Engineer: One glutamate stands out on this target, on a helical stretch near the end of its chain, because several binder residues crowd around it. The target is a PemK/MazF family toxin from Treponema primitia, belonging to a type II toxin-antitoxin system. The binder is a nanobody, and both chains are numbered sequentially as shown.
Target sequence: MKPFDIFVAYISWKTGGKRRPVLMISTGDNNGPTASAAYGFGITTQYANKSETIKAKYYKIVDWKLAGLEKQSYVDTVRLLKLPPDVVSKAKPIGKLTQEDIEFLIAFLEK
Starting binder sequence: DVQLQASGGGSVQAGGSLRLSCVASQNILERYVLGWYRQVPGSQRERVALIGRRTIMYAGSVEGRFTISRDNAKNSIYLQMNNLKPEDSAVYYCRAIRDDSYWGQGTQVTVSS

Computed backbone of the complex, before any changes:
Amino acid sequence: MKPFDIFVAYISWKTGGKRRPVLMISTGDNNGPTASAAYGFGITTQYANKSETIKAKYYKIVDWKLAGLEKQSYVDTVRLLKLPPDVVSKAKPIGKLTQEDIEFLIAFLEK
Amino acid sequence: DVQLQASGGGSVQAGGSLRLSCVASQNILERYVLGWYRQVPGSQRERVALIGRRTIMYAGSVEGRFTISRDNAKNSIYLQMNNLKPEDSAVYYCRAIRDDSYWGQGTQVTVSS
């Protein structure tokens, strides 16, 4: 797993969970004297019915098909997800963001 | 290797305008994300604007005042800077990004009160 790879994982939240694509942001360090966590963002197709405040935190993926996604998708930057090390070590990528989306996501996060 | 040459910097009074140009050594505009960055002494380079195949993005501090554009026939990108403020004073760099990134040499912009 590398940063900006996309894989499917079960994502839990306060009212439940579902399997969805996850964008890897940082892989953490599981092999040192101090382990650090891996982090990612969920990817969703649910955009149109969100509040404007939430929509402002959704990054619209430009090259979603090249990234391995089946339809227009968004990076949900409202919540940074802590990913268990065993989930990350066992995950197989379904794709990765293109360079255009990587650079525009980075710019999106820094504003 | 990609070579980039930035130009168009200079001195201007606040409220004025400048247009920066960046010429690439080869036809790269369709294959790279391109952008303008700026740096004041003692700080990291900050992103000002990006242009890709289908996407444009601006730093909040310049949105509405600056416009990035490209001319594929001239293998060039531009930064039109309007309503300039003293805080826009910096060395401006163009950048081309794909797997590796390439930087142009800087062009100084100085905005006086």

Analyst: That glutamate is the target's Glu100. In the starting model, binder Val33 packs against it, Arg53 forms a salt bridge with it, and the backbones of Arg53, Arg54 and Thr55 all hydrogen-bond to it. Nearby on the target lie Glu103, Phe104, Ala107 and Glu110, plus Val62 and Asp63 on a loop. All of this is computed: the structures are modelled, and each change in binding is a prediction model's judgement of the interface, not a laboratory result.

Engineer: Take p.Leu50Phe with p.Thr55Met, both in CDR2. Leu50 packs on the target's Glu103 and Phe104. Thr55 touches Phe104 and hydrogen-bonds to Glu100 through both backbone and side chain. Is predicted affinity pushed up or down?

Analyst: Down, by a large predicted margin, so the starting design stands. The model no longer settles on a placement for the binder, leaving no new contacts to read. Both new side chains are bulkier, and methionine lacks threonine's hydroxyl, but this variant can't say which change matters.

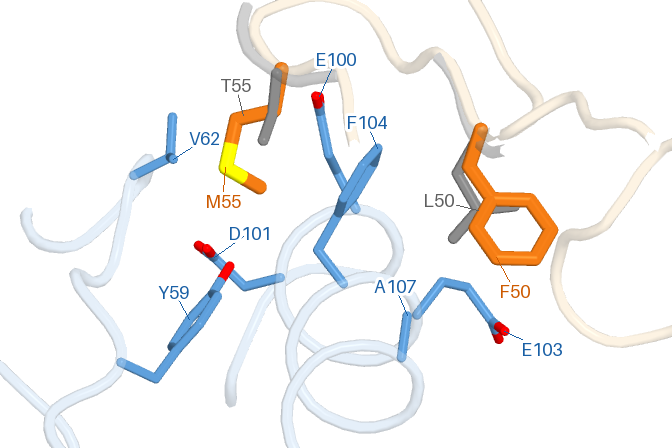
Close-up of p.Leu50Phe and p.Thr55Met, with old side chains gray, new ones orange and target residues, including Glu100, Glu103 and Phe104, blue. Here and below, any dashes link polar atoms that lie close in one sampled model; the text goes by what most predictions agree on, which may be fewer bonds.

Engineer: Next is p.Leu34Met in CDR1, where the leucine has no steady contact with the target. Is the change likely to hurt the interaction?

Analyst: No, the interaction is predicted to stay about the same, and the change is not carried forward. Met34 makes no steady contact either, which probably explains the indifference.

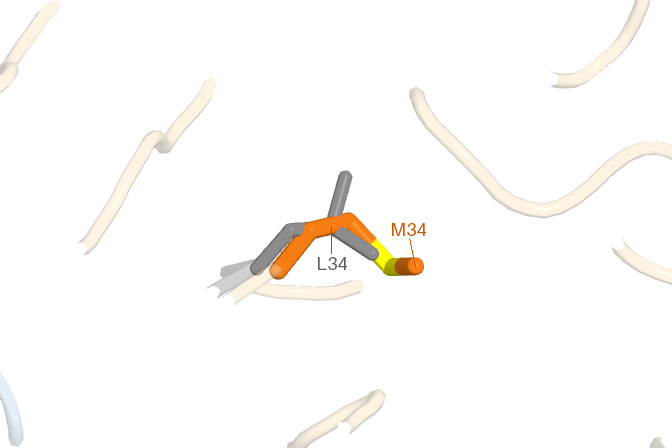
Close-up of p.Leu34Met, with no target residue close enough to be drawn.

Engineer: Now p.Leu50Trp, by itself. Leu50 still packs on the target's Glu103 and Phe104. Does this make a weaker binder?

Analyst: Yes, a far weaker one by prediction, and Leu50 stays. Again the model finds no placement it trusts. Tryptophan is much larger than leucine, so it is probably too big for the space.

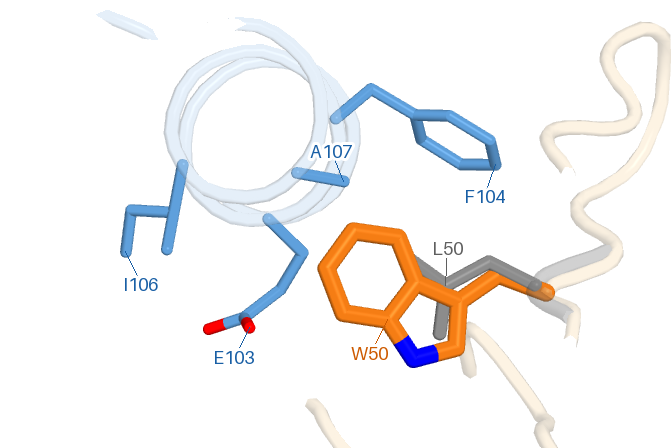
Close-up of p.Leu50Trp laid onto the earlier design's pose, near target residues Glu103, Phe104, Ile106 and Ala107.

Engineer: p.Thr55Ser changes the CDR2 residue that bonds to Glu100 through backbone and side chain and rests on Phe104. Does the variant gain or lose affinity compared with the best design so far?

Analyst: It is predicted to gain affinity, and Ser55 is carried forward. Every listed contact survives: both kinds of hydrogen bond to Glu100 and the packing on Phe104. Serine keeps the hydroxyl in a smaller side chain, which fits the contacts being kept, but they don't explain the gain.

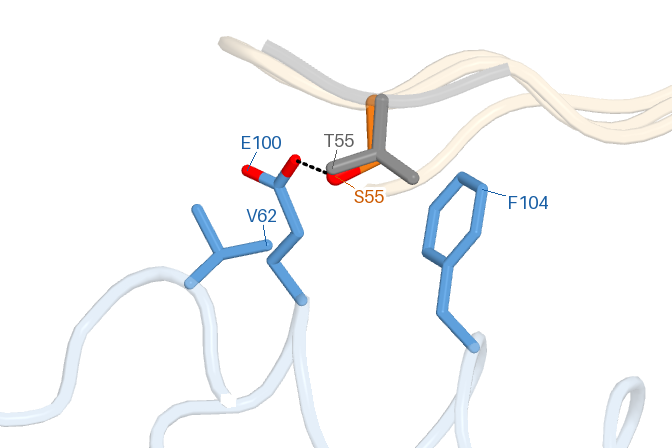
Close-up of p.Thr55Ser beside target residues Val62, Glu100 and Phe104.

Engineer: With Ser55 in place, consider p.Arg54Lys. Arg54 packs on the target's Val62, forms a salt bridge with Asp63, and hydrogen-bonds to Glu100 through its backbone. Up or down?

Analyst: Up, according to the prediction, and Lys54 joins Ser55 in the best design so far. The lysine repeats all three contacts. Its positive charge accounts for the preserved salt bridge, though nothing in the contacts shows why it should beat arginine.

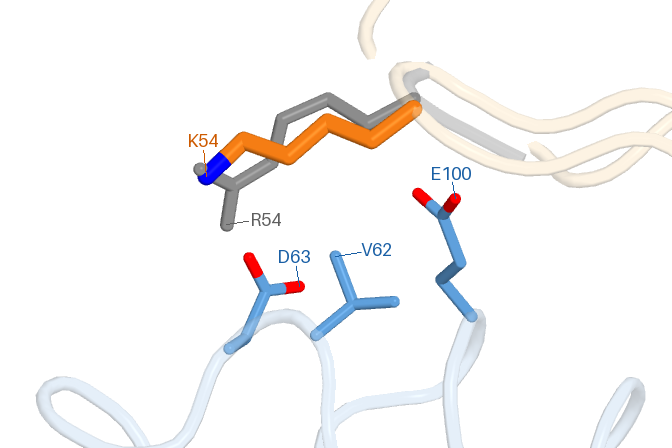
Close-up of p.Arg54Lys beside target residues Val62, Asp63 and Glu100.

Engineer: One position earlier, p.Arg53Gly replaces a residue with salt bridges to the target's Asp63 and Glu100 and a backbone hydrogen bond to Glu100. Is that likely to hurt the interaction?

Analyst: Yes, it is predicted to hurt it, so Arg53 stays. Gly53 keeps only the backbone bond to Glu100. The likely reason is the loss of a positive charge facing two acids.

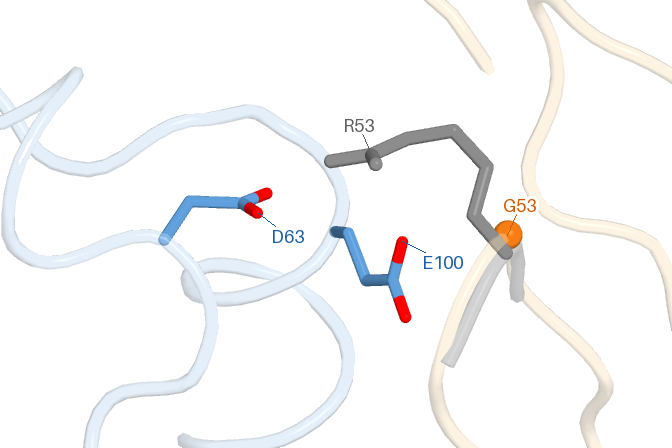
Close-up of p.Arg53Gly beside target residues Asp63 and Glu100.

Engineer: p.Ile51Pro is also in CDR2, where Ile51 makes only light contact with the target's Phe104. Is the result a weaker binder?

Analyst: Yes, much weaker by prediction, and Ile51 is kept. The model loses any dependable placement. So slight a contact can hardly account for that; more likely, rigid proline disturbs the loop whose backbone bonds to Glu100.

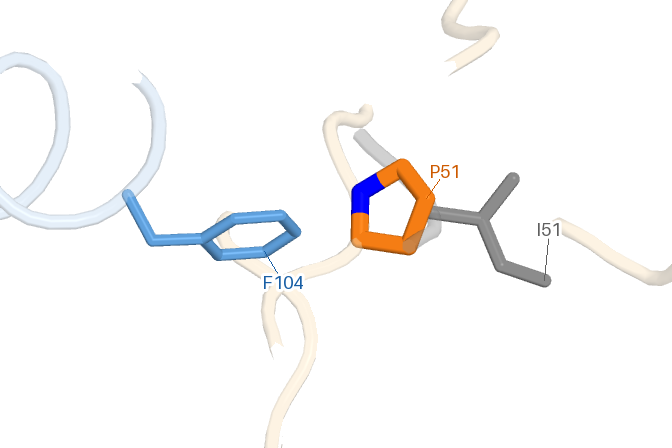
Close-up of p.Ile51Pro laid onto the earlier design's pose, near target residue Phe104.

Engineer: In CDR3, p.Asp99Asn alters a binder residue that lightly touches the target's Gln99. Is affinity gained or lost?

Analyst: Neither; predicted affinity is conserved, and the best design so far keeps Asp99. Asn99 makes the same light contact. The two side chains are similar in size, and the lost negative charge seems to matter little here.

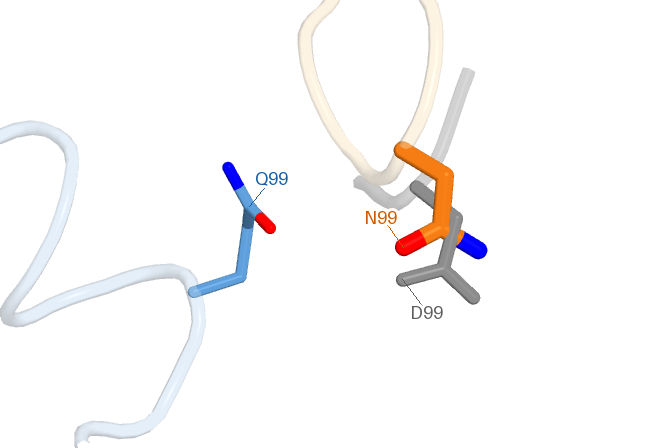
Close-up of p.Asp99Asn beside target residue Gln99.

Engineer: p.Val33Lys is in CDR1. In the current model, Val33 packs on the target's Glu103 and Phe104. Which way does affinity go?

Analyst: Down, and the predicted drop is large, so Val33 remains. No reliable placement emerges, despite the acids nearby. Lysine is longer and charged, which probably suits a spot against Phe104 poorly.

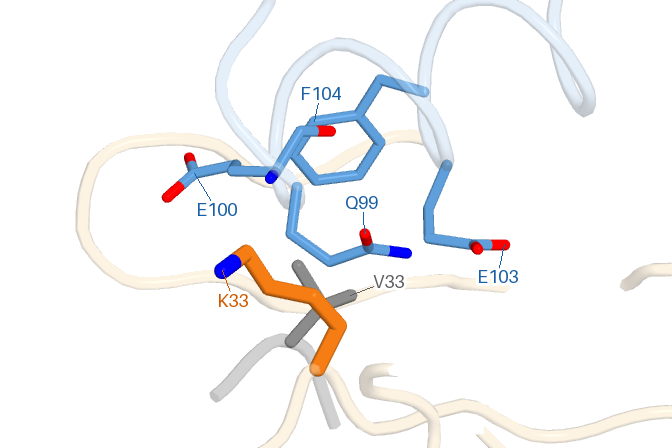
Close-up of p.Val33Lys near target residues Gln99, Glu100, Glu103 and Phe104.

Engineer: Back to position 55 with p.Ser55Val. Ser55 hydrogen-bonds to Glu100 through backbone and side chain, and packs on Glu100 and Phe104. Does this change hurt the interaction?

Analyst: Yes, severely, by prediction, and Ser55 stays. The binder shifts to a different pose, where Val55 packs on the target's Ile106 and both bonds to Glu100 are gone. Valine's side chain cannot hydrogen-bond, which is the likely problem.

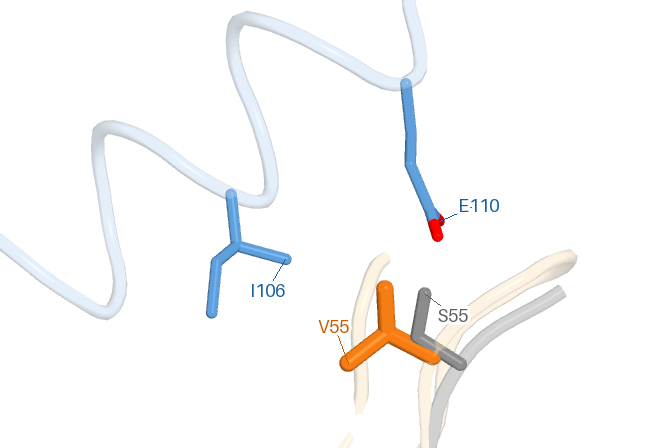
Close-up of p.Ser55Val in its new pose with the old binder laid onto it, near target residues Ile106 and Glu110.

Engineer: p.Gly52Asp puts a side chain where glycine only grazes the target's Glu100 and Phe104. Is this a weaker binder?

Analyst: Yes, far weaker by prediction, and Gly52 is retained. The model offers no trustworthy pose. Aspartate brings a negative charge close to the negatively charged Glu100, so repulsion is a reasonable inference.

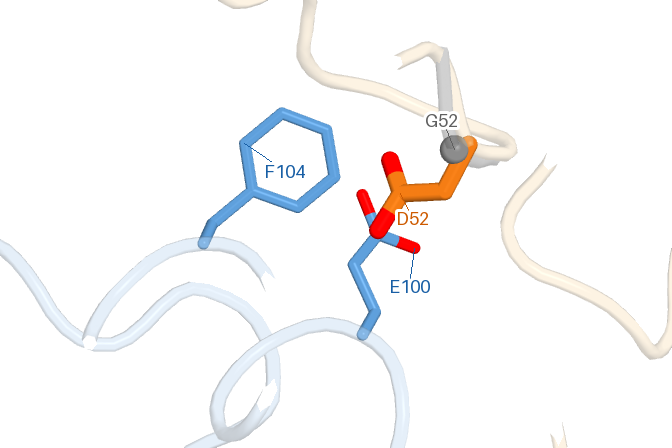
Close-up of p.Gly52Asp laid onto the earlier design's pose, near target residues Glu100 and Phe104.

Engineer: Position 55 again, now p.Ser55Lys, starting from the same two kinds of hydrogen bond to Glu100 and the packing on Glu100 and Phe104. Does the variant gain or lose affinity?

Analyst: It is predicted to lose affinity, though less drastically than with valine, and Ser55 stays. Lys55 keeps the backbone bond to Glu100 and the packing on Phe104. Its side chain now bonds to the target's Tyr59 and to the backbone of Lys60, and packs on Val62. Val33 loses its contact with Phe104. The new bonds apparently don't make up for the lost side-chain bond to Glu100.

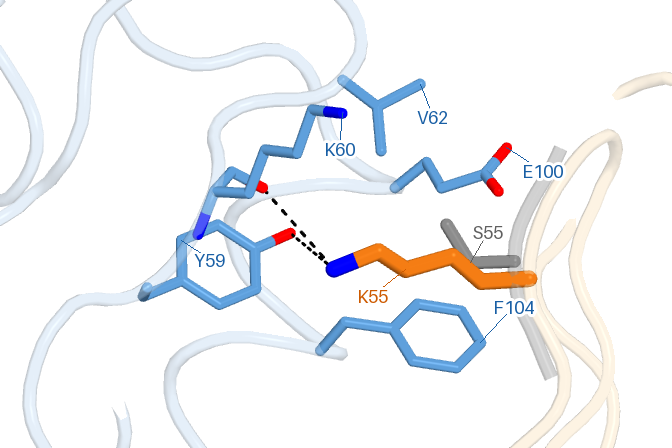
Close-up of p.Ser55Lys near target residues Tyr59, Lys60, Val62, Glu100 and Phe104.

Engineer: Consider p.Val33Ile with p.Tyr58Leu. Val33 packs on the target's Glu103 and Phe104, while binder Tyr58 has a light contact with the target's Lys111. Up or down?

Analyst: Neither direction, by prediction, and neither change is carried forward. Ile33 reaches Gln99 and Glu100 as well as Glu103 and Phe104, while Leu58 has no steady contact. The larger isoleucine's extra contacts may be offset by the loss at 58, but the pair can't be separated.

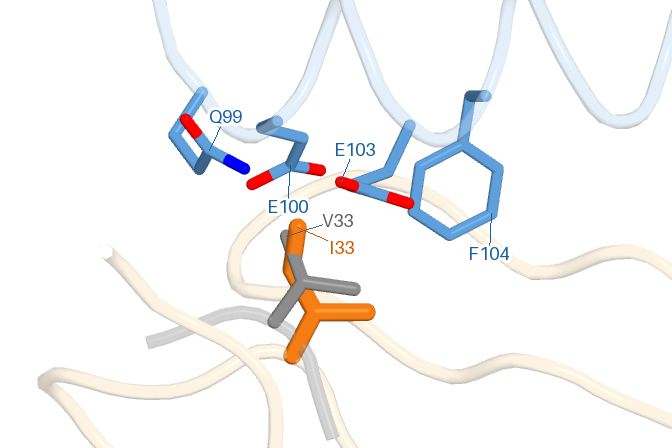
Close-up of p.Val33Ile beside target residues Gln99, Glu100, Glu103 and Phe104.

Engineer: p.Ser55Leu replaces the same serine, with its bonds to Glu100 and its contacts with Glu100 and Phe104. Is it likely to hurt?

Analyst: Yes, badly, by prediction, so Ser55 is kept. The pose changes again: Leu55 packs on the target's Ile106, and its backbone bonds to Glu110 instead of Glu100. As with valine, the likely fault is a greasy side chain that cannot hydrogen-bond.

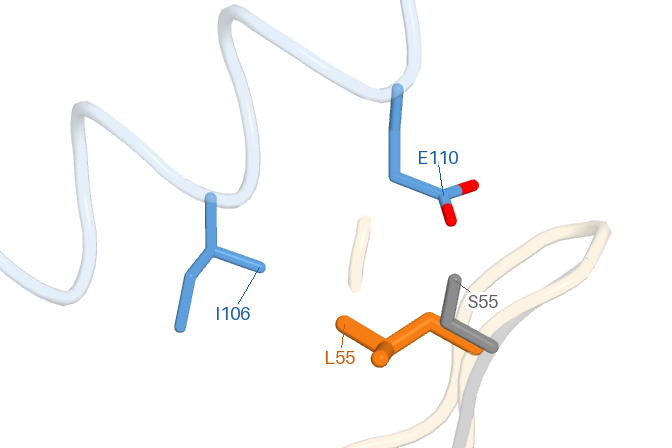
Close-up of p.Ser55Leu in its new pose with the old binder laid onto it, near target residues Ile106 and Glu110.

Engineer: p.Ile51Leu returns to the residue that only brushes the target's Phe104. Does it make a weaker binder?

Analyst: Not weaker, just equivalent by prediction, and Ile51 stays. Leu51 keeps the light touch, while Val33 trades its contact with Phe104 for one with Gln99. Leucine and isoleucine match in size and greasiness, which probably explains the tolerance.

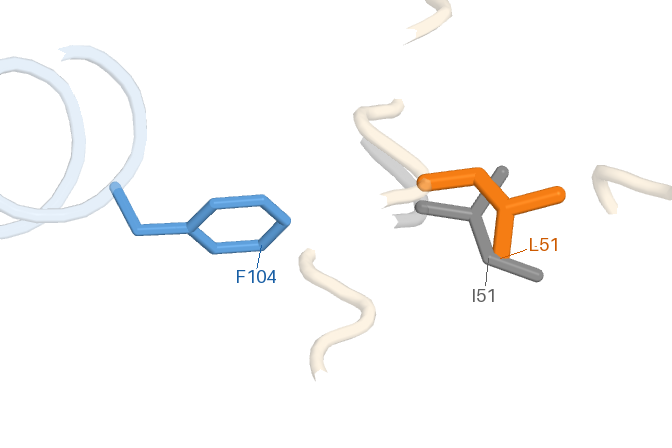
Close-up of p.Ile51Leu beside target residue Phe104.

Engineer: p.Lys54Phe alters the lysine that packs on the target's Val62, pairs with Asp63 and bonds to Glu100 through its backbone. Is affinity gained or lost?

Analyst: Lost, and heavily, by prediction; Lys54 remains. Phe54 packs on Val62 and Glu100 and keeps the backbone bond, but the salt bridge with Asp63 disappears. That missing charge is the likely cause. Val33 also loses Phe104, but the same loss is harmless in the Leu51 variant.

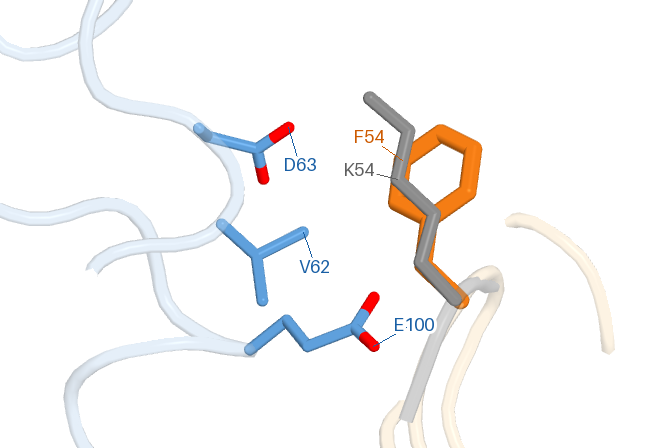
Close-up of p.Lys54Phe beside target residues Val62, Asp63 and Glu100.

Engineer: Now p.Val33Tyr with p.Ser55Asn. Val33 packs on the target's Glu103 and Phe104; Ser55 has its bonds to Glu100 and its packing on Glu100 and Phe104. Up or down?

Analyst: Down, with a large predicted loss, and both original residues stay. The model cannot place this binder with confidence. Both side chains grow, so crowding is plausible, but the blame can't be assigned to either one.

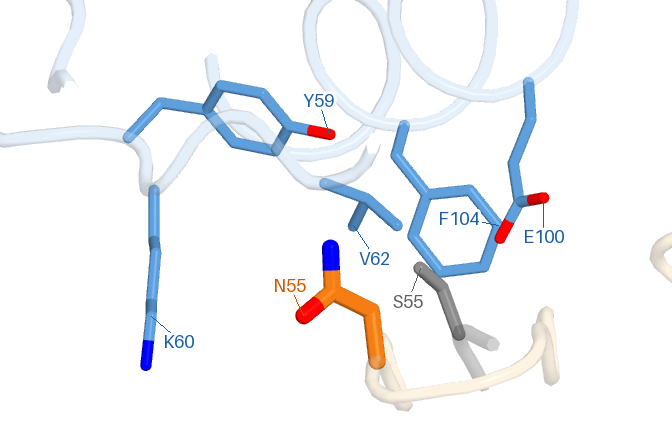
Close-up of p.Ser55Asn near target residues Tyr59, Lys60, Val62, Glu100 and Phe104.

Engineer: In CDR3, take p.Ile97Ser with p.Arg98Gly. Ile97 packs on the target's Glu103, and the backbone of Arg98 hydrogen-bonds to Gln99. Is the interaction likely to suffer?

Analyst: No, it is predicted to improve, and both changes are carried forward. Ser97 still packs on Glu103, while Gly98 only grazes Gln99 and its backbone bond is gone. The contacts don't explain the gain, and the two changes can't be credited separately.

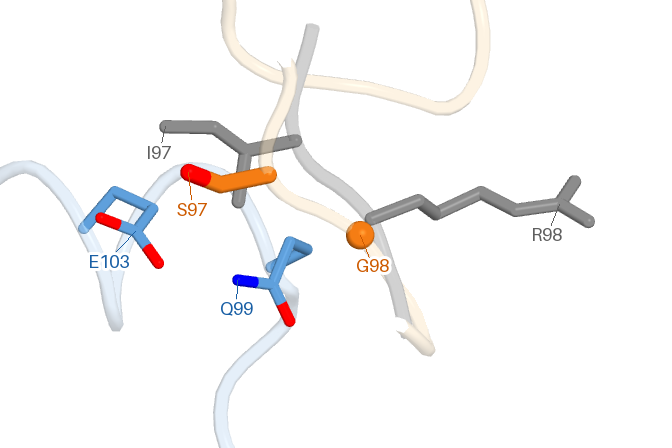
Close-up of p.Ile97Ser and p.Arg98Gly beside target residues Gln99 and Glu103.

Engineer: Which design finishes as the overall best?

Analyst: The one combining p.Arg54Lys, p.Thr55Ser, p.Ile97Ser and p.Arg98Gly. It is predicted to bind far better than the start, with moderate confidence in the modelled interface.
Final binder sequence: DVQLQASGGGSVQAGGSLRLSCVASQNILERYVLGWYRQVPGSQRERVALIGRKSIMYAGSVEGRFTISRDNAKNSIYLQMNNLKPEDSAVYYCRASGDDSYWGQGTQVTVSS

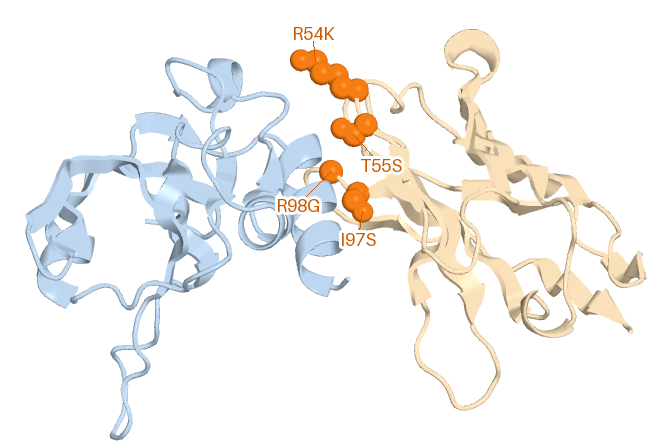
The whole final complex, with the target pale blue, the binder pale orange and the side chains that differ from the start shown as orange spheres.

Engineer: What does this target want from a binder?

Analyst: The predictions favor a CDR2 built around Glu100. Position 55 wants a small side chain with a hydroxyl: serine is favored over threonine, while valine, leucine and lysine all lose. Methionine and asparagine also appear in losing variants, but only alongside other changes.

Positions 53 and 54 want positive charge facing Asp63, with Arg53 also pairing with Glu100. Lysine is preferred at 54; glycine at 53 and phenylalanine at 54 both cost affinity.

Position 50 favors leucine against Phe104 and rejects tryptophan. Phenylalanine there is tested only with another change. Position 33 suits a modest greasy residue: valine works, isoleucine looks tolerable in a pair, and lysine fails. Tyrosine's part in its failed pair is unclear.

Avoid aspartate at 52 and proline at 51, where leucine is tolerated. In CDR3, serine at 97 with glycine at 98 is favored as a pair only. Arg47 with Glu110, Met57 against Phe104 and Ala107, and Arg95 with Glu103 also appear in the final model, but no variant tests them. They are sensible to keep, not proven to matter.